# Editing a minibinder against a DUF488 domain-containing protein

Target, a DUF488 domain-containing protein: MGIRIVRLGSERSPDEGPRIGTVRRPPRGVPRTEFARQNWYDLWYPNLAPSVETMKLGQQAGDAAKWQIFAKRFLAEMRQPDAARTIALLATLSHHANFSLGCYCQDESRCHRSILRTLLKDCQASILS

Starting minibinder, 69 residues: MDDEDEDAALTPEQLARLVLQIIQQYRRENGSDSEESRETLKKIDEAYQETMASFEKDERAERGRRRRR

In silico complex, binder last:
């Protein structure tokens, strides 16, 4: 039982469970009825995505120093009650079910999903990949 | 962004949908009638309810600030 951290649009693992899109915008040019079939997501959950302002910092993050500024801002956002409670709940649920979290970025190390992975681990989540 | 559903789900509603899907998947894979399954489903529900209670506390506090003028 556990959480997979995935790139939205990637192939599903056989036992992946529901795929949660931690993004603020839907995939461009895709009808809503196709989101699950095309492996984008089954559930939309923008409160685990960076704010619009923080996303702008991430889009401009070309080096490690700028990435650290983005990560600090996103961490502050994830400490707000809504996000923090969701992360704690997902960590608890990871011991009883399979599900995945994802975002669009190709490289996890430059994506907020890498930070979500760390926050979930800090809450003792079961993380499979 | 021209779809009203992207703004329809507040955090409580999205959490409820997530927990429901997890419960449904658990039941499909494990059943719901064993003592172990019942205990697991109860733990999932308790975690969800505690999360919702915390969310309701914040809503009351914000309402209190907005009503005091």
């Amino acid at each position: 039982m556990g959480i997979r951290i995935v790139r939205l649009g990637s192939e599903r693992s056989p036992d992946e469970g529901p795929r949660i899109g931690t993004v603020r915008r839907p995939p461009r040019g895709v009808p809503r009825t196709e989101f699950a079939r095309q492996n984008w997501y089954d559930l939309w959950y923008p409160n685990l995505a960076p704010s619009v302002e923080t996303m702008k910092l991430g889009q401009q993050a070309g080096d490690a120093a700028k990435w650290q500024i983005f990560a600090k801002r996103f961490l502050a956002e994830m400490r707000q009650p809504d996000a923090a409670r969701t992360i704690a709940l997902l960590a608890t649920l990871s011991h009883h079910a399979n599900f995945s979290l994802g975002c669009y970025c190709q490289d996890e190390s430059r994506c907020h999903r890498s930070i979500l992975r760390t926050l979930l681990k800090d809450c003792q989540a079961s993380i499979l990949s | 962004m021209d779809d009203e559903d992207e703004d329809a789900a507040l955090t409580p509603e999205q959490l409820a949908r997530l927990v429901l899907q997890i419960i449904q998947q658990y039941r499909r894979e494990n059943g719901s009638d064993s003592e172990e399954s019942r205990e697991t489903l109860k733990k999932i529900d308790e975690a969800y309810q505690e999360t919702m209670a915390s969310f309701e506390k914040d809503e009351r506090a914000e309402r209190g600030r907005r009503r005091r003028r």

The site combined a hydrophobic patch with a charged edge. From the binder's first helix, L15, L18 and I22 covered target I20, L43, Y45, T86, L93 and F99. Its second helix ran from target H96 past L89 to D82 and R85, where binder D58 formed a salt bridge with the arginine. Its N-terminal loop reached target R32 and W44.

All structures and outcomes here are computed predictions, unverified by experiment. Each variant was made from the baseline, the best design up to that point.

## 1. Y26S + F55E

Introduced into the starting binder, Y26S + F55E was a predicted setback for binding. Binder Y26 had grazed target H96, and F55 had rested against target D82; the variant could not be placed reliably. A glutamate beside D82 may have been repelled, although losing the tyrosine ring could also have mattered.

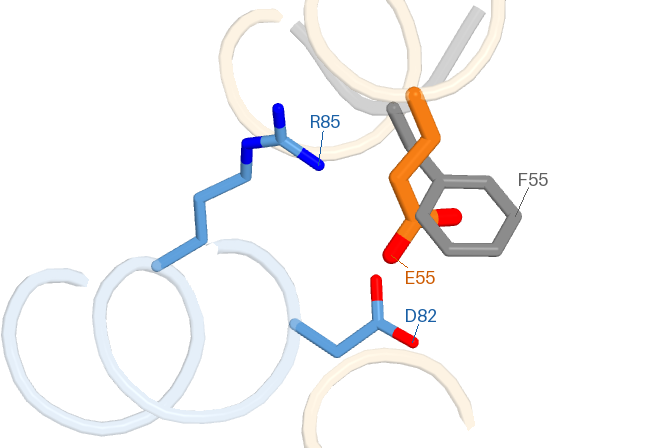
F55E overlaid on the earlier pose, with the old side chain gray, the new one orange, and target D82 and R85 blue. The close-ups each come from a single predicted structure, whose polar contacts are dashed; the text follows the consensus of the predictions, so the two can differ.

## 2. K43E

In the modelled complex, the K43E variant bound about as favorably as the baseline and was not kept. This second-helix lysine had only brushed target H96, and glutamate found no lasting partner, suggesting that charge mattered little here.

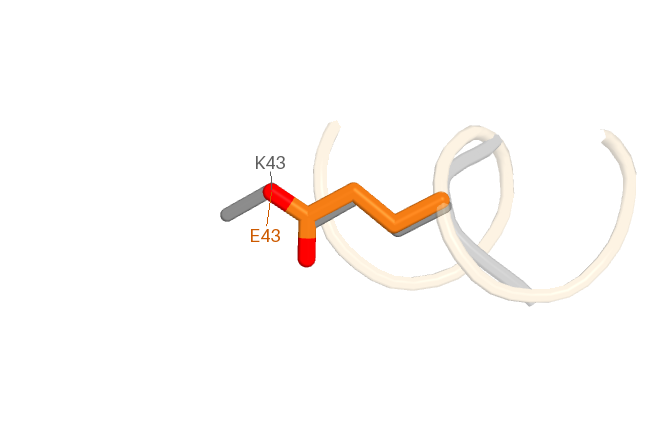
K43E, with the old binder overlaid on the new pose and no target residue close enough to draw.

## 3. L10Y

The L10Y variant's predicted affinity was far higher than the baseline's, and it became the new baseline. Neither residue at this loop position touched the target consistently, so direct contacts did not explain the gain. Elsewhere, binder T11 gained a hydrogen bond to target D82 and binder Q25 met target P18, perhaps reflecting better seating of the binder.

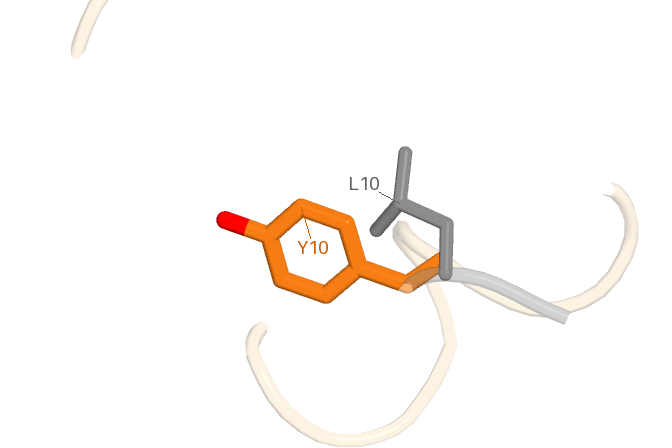
L10Y, with no target residue close enough to draw.

## 4. Q14N + L15H + L18D + I44V

The Q14N + L15H + L18D + I44V variant was expected to bind far less tightly than the baseline. Binder Q14 had lain against target Y45 and P46, L15 against target Y45 and L89, and L18 among target I20, L43, Y45 and L90. On the second helix, I44 had met target L93 and H96.

No dependable pose remained. Burying aspartate among hydrophobic groups is costly, making L18D a likely culprit, but the edits were not separated.

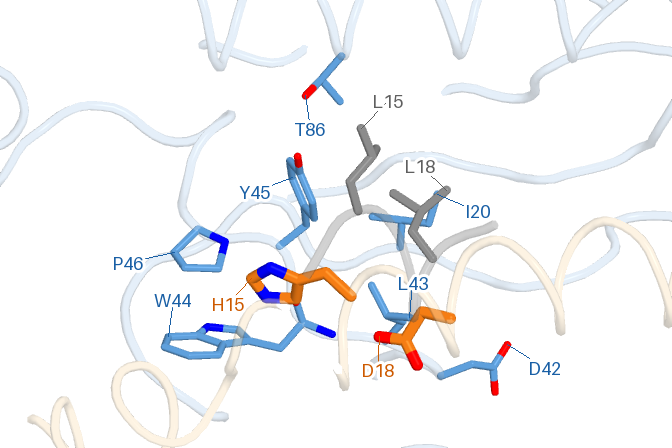
L15H and L18D overlaid on the earlier pose, near target I20, L43, Y45 and T86.

## 5. T11S

In this binder, T11S was a computed setback for binding. The loop threonine had hydrogen-bonded to target N47 and D82 and leaned on the latter, whereas serine only grazed N47. Serine keeps the hydroxyl but lacks the methyl group, which may have helped orient it in this baseline.

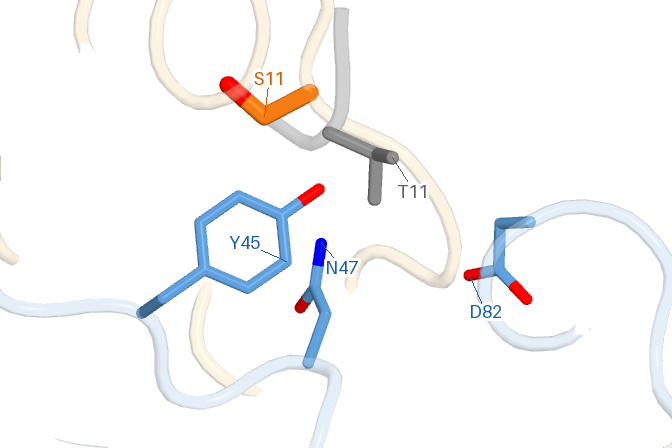
T11S beside target Y45, N47 and D82.

## 6. A47V

Modelled with the target, the A47V variant bound far less favorably than the baseline. The second-helix alanine had lightly touched target L89, T92 and L93. Valine pressed against L89 and T92, while binder T51 lost its contact with target L89. The branched side chain may have propped the helix away: a new contact can cost a neighbor its own.

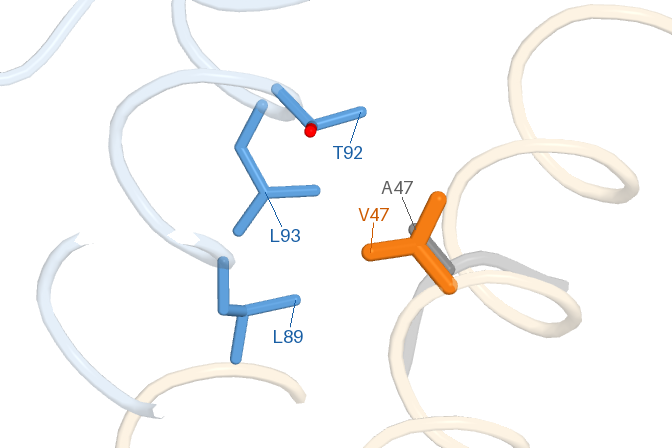
A47V facing target L89, T92 and L93.

## 7. R17L

The R17L variant's computed affinity was far lower than the baseline's. The first-helix arginine had only skimmed target L43, and leucine made no stable contact. That small local change hardly explained the drop, but binder T11 also lost its hydrogen bond and packing with target D82, suggesting an indirect effect.

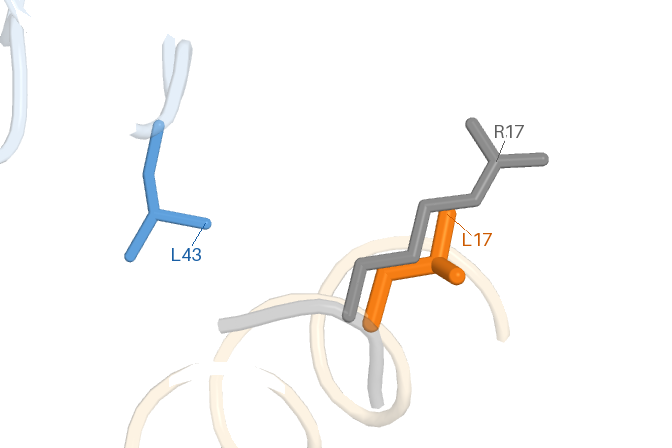
R17L near target L43.

## 8. D7E + I22Y

The D7E + I22Y variant was predicted to bind far less tightly than the baseline. Loop position 7 had no regular partner before or after. Binder I22 had rested on target F99, but tyrosine instead met target P18 and D42, hydrogen-bonding to the latter.

The pose shifted: binder Y10 reached target Y45 and binder P12 reached target D82 and T86, displacing or replacing the contacts of binder Q14 with Y45 and binder T11 with D82. The ring was plausibly too large for the isoleucine's place.

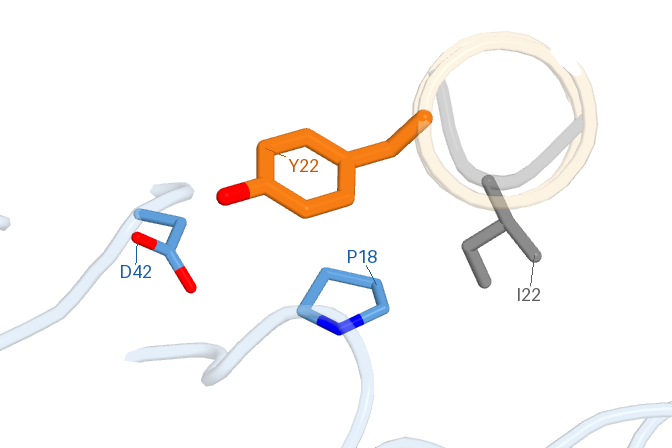
I22Y near target P18 and D42, with the old binder overlaid on the new pose.

## 9. L18M + I22Y

Introduced together, L18M + I22Y was a large predicted setback for binding. Methionine kept target L43 but lost I20, Y45 and L90. Tyrosine again left target F99 for P18 and D42, and the binder sat differently. Two poor variants sharing I22Y cast suspicion on it, although neither tested it alone.

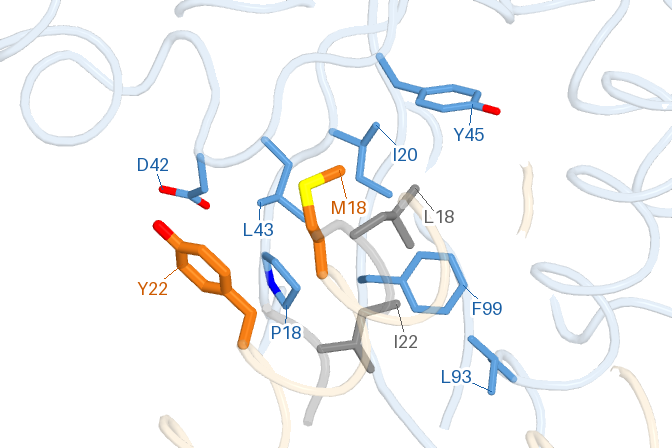
L18M and I22Y among target P18, I20, D42, L43, Y45 and F99.

## 10. T51V

In the computed complex, the T51V variant bound far less favorably than the baseline. Swapping hydroxyl for methyl on the second helix kept target L89 and added R85, and binder I22 gained target L93. However, binder T11 moved from target D82 to Y45 and N47, and binder Q14 lost target Y45. This rearrangement may have outweighed the added packing.

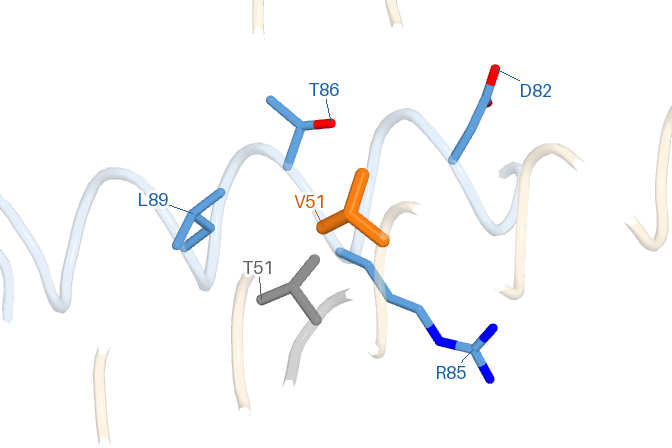
T51V beside target D82, R85, T86 and L89.

## 11. D7E + T11N + L20R + K43A

The modelled affinity of D7E + T11N + L20R + K43A was far lower than the baseline's. Binder positions 7 and 20 had no persistent contacts either way. N11 lost the threonine's hydrogen bonds to target N47 and D82, and A43 lost target H96. Binder L18 also slipped from target Y45 and L90, and Q25 from target P18. No single edit could be blamed for this broad loosening.

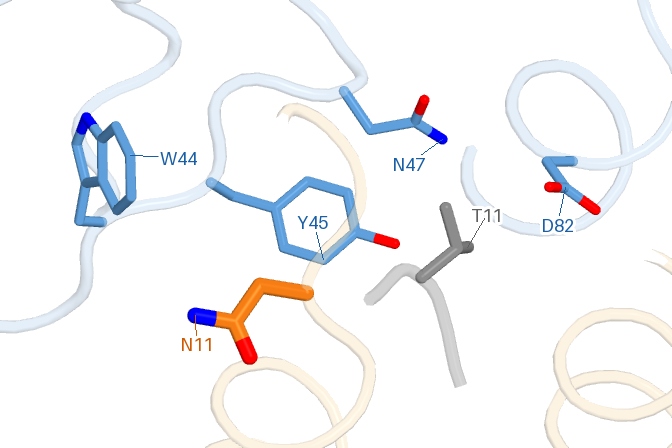
T11N near target W44, Y45, N47 and D82.

## 12. Q14M + Q25A

The Q14M + Q25A variant was expected to bind more tightly than the baseline, and both first-helix edits were carried forward. Methionine kept target Y45 but not P46, while alanine still met target P18. Binder S54 gained a hydrogen bond to target R85, and binder L15 lost target Y45. Nonpolar side chains may suit these tyrosine and proline rings better than glutamine does, but either edit could have supplied the gain.

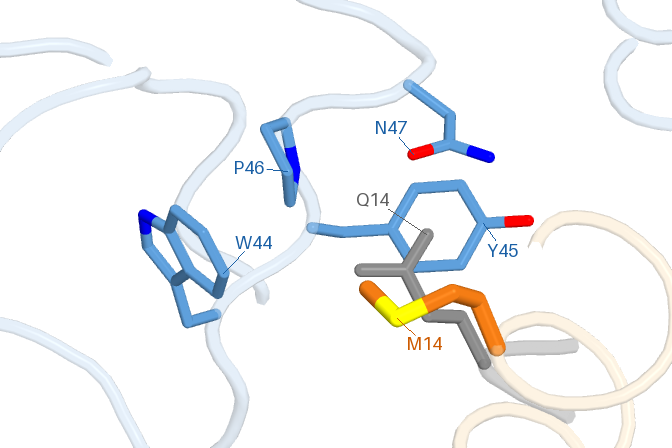
Q14M beside target W44, Y45, P46 and N47.

## 13. K43A + S54L

In this binder, K43A + S54L was a roughly neutral change for predicted binding, so the baseline stayed. Alanine retained target H96. Leucine lay against target R85 without the serine's hydrogen bond, and binder T51 also reached R85. Binder T11 lost its hydrogen bonds to target N47 and D82. Added packing may have balanced the polar losses.

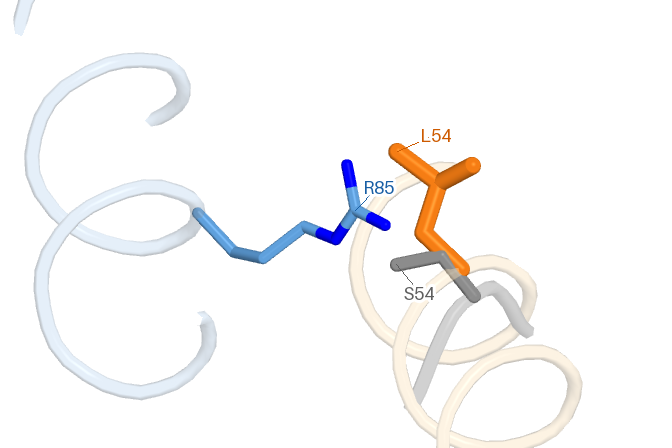
S54L beside target R85.

## 14. K43A + S54L + F55M + A61E

In the modelled complex, K43A + S54L + F55M + A61E bound more favorably than the baseline and replaced it. A43 and L54 behaved as in the previous variant, M55 kept the phenylalanine's contacts with target D82 and R85, and position 61 remained without a steady partner. In the binder's loop, T11 let go of target N47 and D82, while E6 gained packing and a backbone hydrogen bond with target R24 and a salt bridge with target R25.

Since K43A + S54L alone had been neutral, the gain probably required F55M, A61E or both.

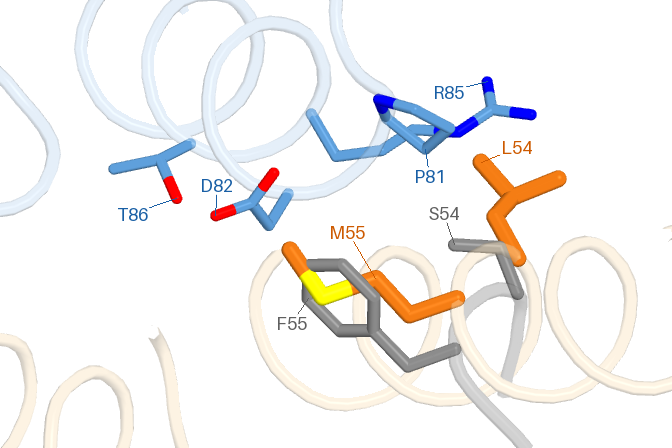
F55M and S54L near target P81, D82, R85 and T86.

## 15. Q21W

The Q21W variant's predicted affinity was about the same as the baseline's, and it was not kept. The first-helix glutamine had touched target L43 and hydrogen-bonded to the backbone of target D42. Tryptophan lay against both, and binder R17 also met L43, apparently an even trade of a hydrogen bond for packing.

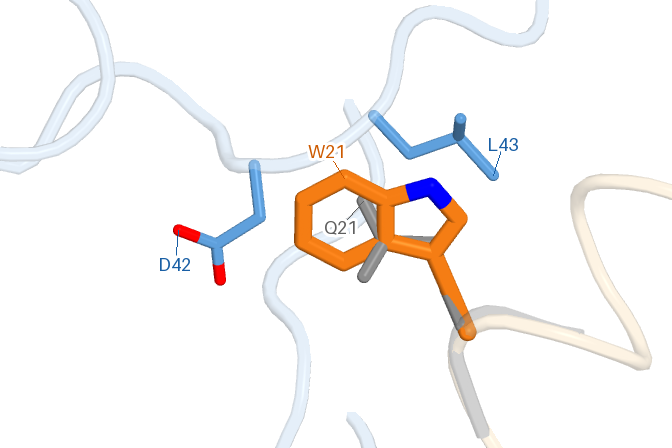
Q21W beside target D42 and L43.

## 16. A8V + M14V + T40L + T51L

The A8V + M14V + T40L + T51L variant was expected to bind far less tightly than the baseline. Binder A8 had touched target W44 and made backbone hydrogen bonds with target R24 and N47. M14 had met target Y45, T40 target H96, and T51 target R85 and L89. With the loop and both helices altered, no trustworthy pose emerged, leaving the cause unresolved.

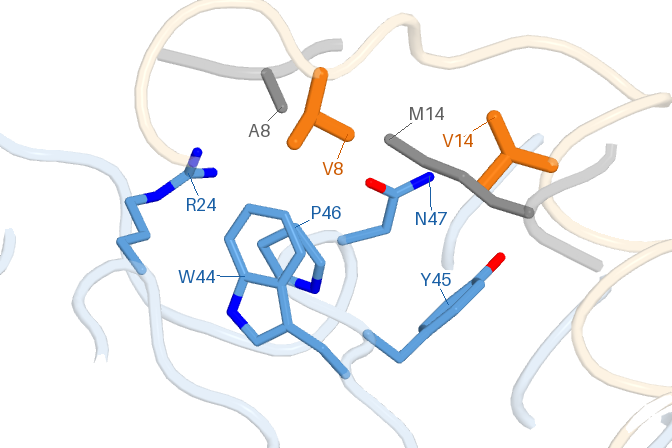
A8V and M14V near target R24, W44, Y45, P46 and N47.

## 17. D2E

Introduced near the binder's N-terminus, D2E was essentially neutral for predicted binding and was not adopted. Aspartate had no lasting contact and the longer glutamate only brushed target R32, probably too little to matter.

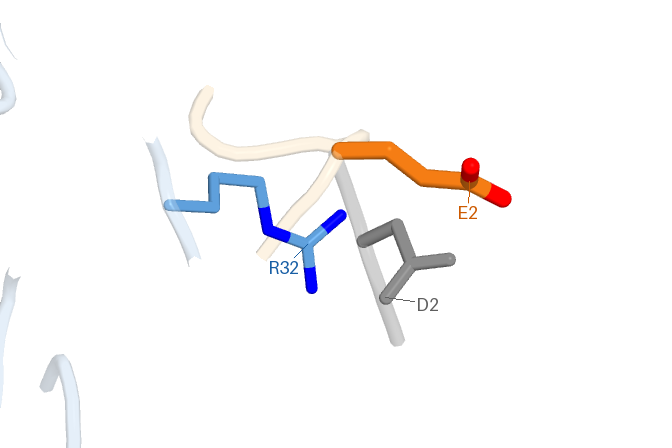
D2E near target R32.

## 18. A8H + Q21V

Modelled with the target, A8H + Q21V bound about as favorably as the baseline, which stayed. Histidine kept target W44 and added P46 but lost the backbone hydrogen bonds with R24 and N47. Valine kept target L43 and added P18 but lost the bond to D42. Binder M14 gained target P46, while E6 left target R24 and R25. Packing again seemed to offset lost polar contacts.

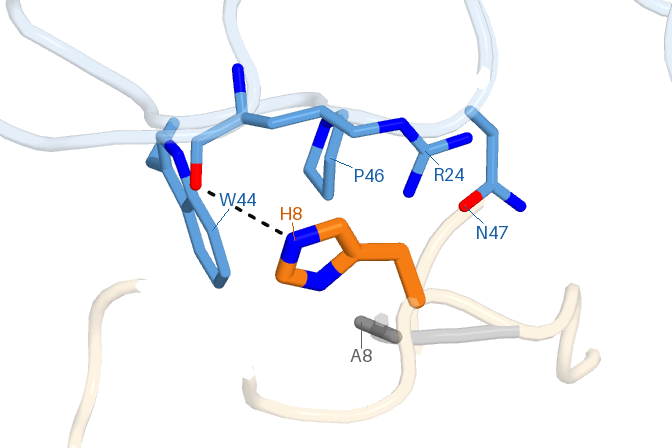
A8H beside target R24, W44, P46 and N47.

## What the target wants from a binder

The best design was variant 14, carrying L10Y + Q14M + Q25A + K43A + S54L + F55M + A61E. It had a confidently modelled interface and was predicted to bind far better than the start.

Final sequence: MDDEDEDAAYTPEMLARLVLQIIQAYRRENGSDSEESRETLKAIDEAYQETMALMEKDEREERGRRRRR

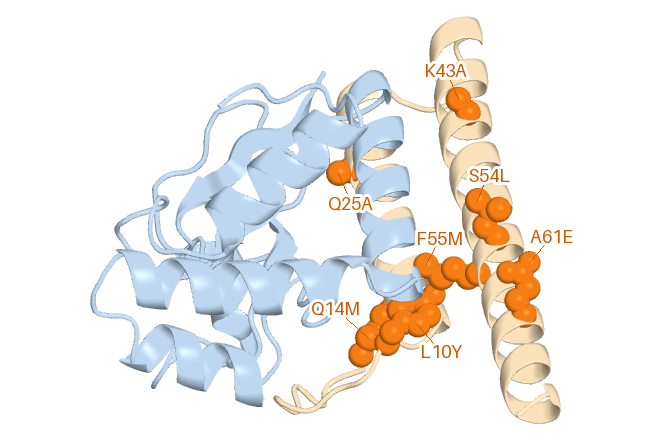
The final complex, with the target pale blue, the binder pale orange and side chains differing from the start as orange spheres.

The predictions favored a closely fitted aliphatic core: binder L15 on target T86 and L89, L18 among target I20, L43, Y45 and L90, I22 on target F99, and I44 on target L93 and H96. Beside it, they favored binder M14 and A25 as a pair, small alanine at 47, and threonine at 51.

At the target's D82 and R85 edge, the favored binder offered L54 and M55 for packing and D58 for the salt bridge. Its loop benefited from Y10 and ended up held by backbone hydrogen bonds with target R24 and N47, with acidic E6 facing target R25. Binder positions 2, 21 and 43 tolerated change.

The predictions disfavored valine at binder positions 47 and 51, leucine at 17 and serine at 11. Less certainly, because the edits came in groups, they argued against tyrosine at 22, polar or charged residues at 15 and 18, and an acid at 55. Extra contacts alone were a poor guide, since several large setbacks added packing in one place while losing it elsewhere.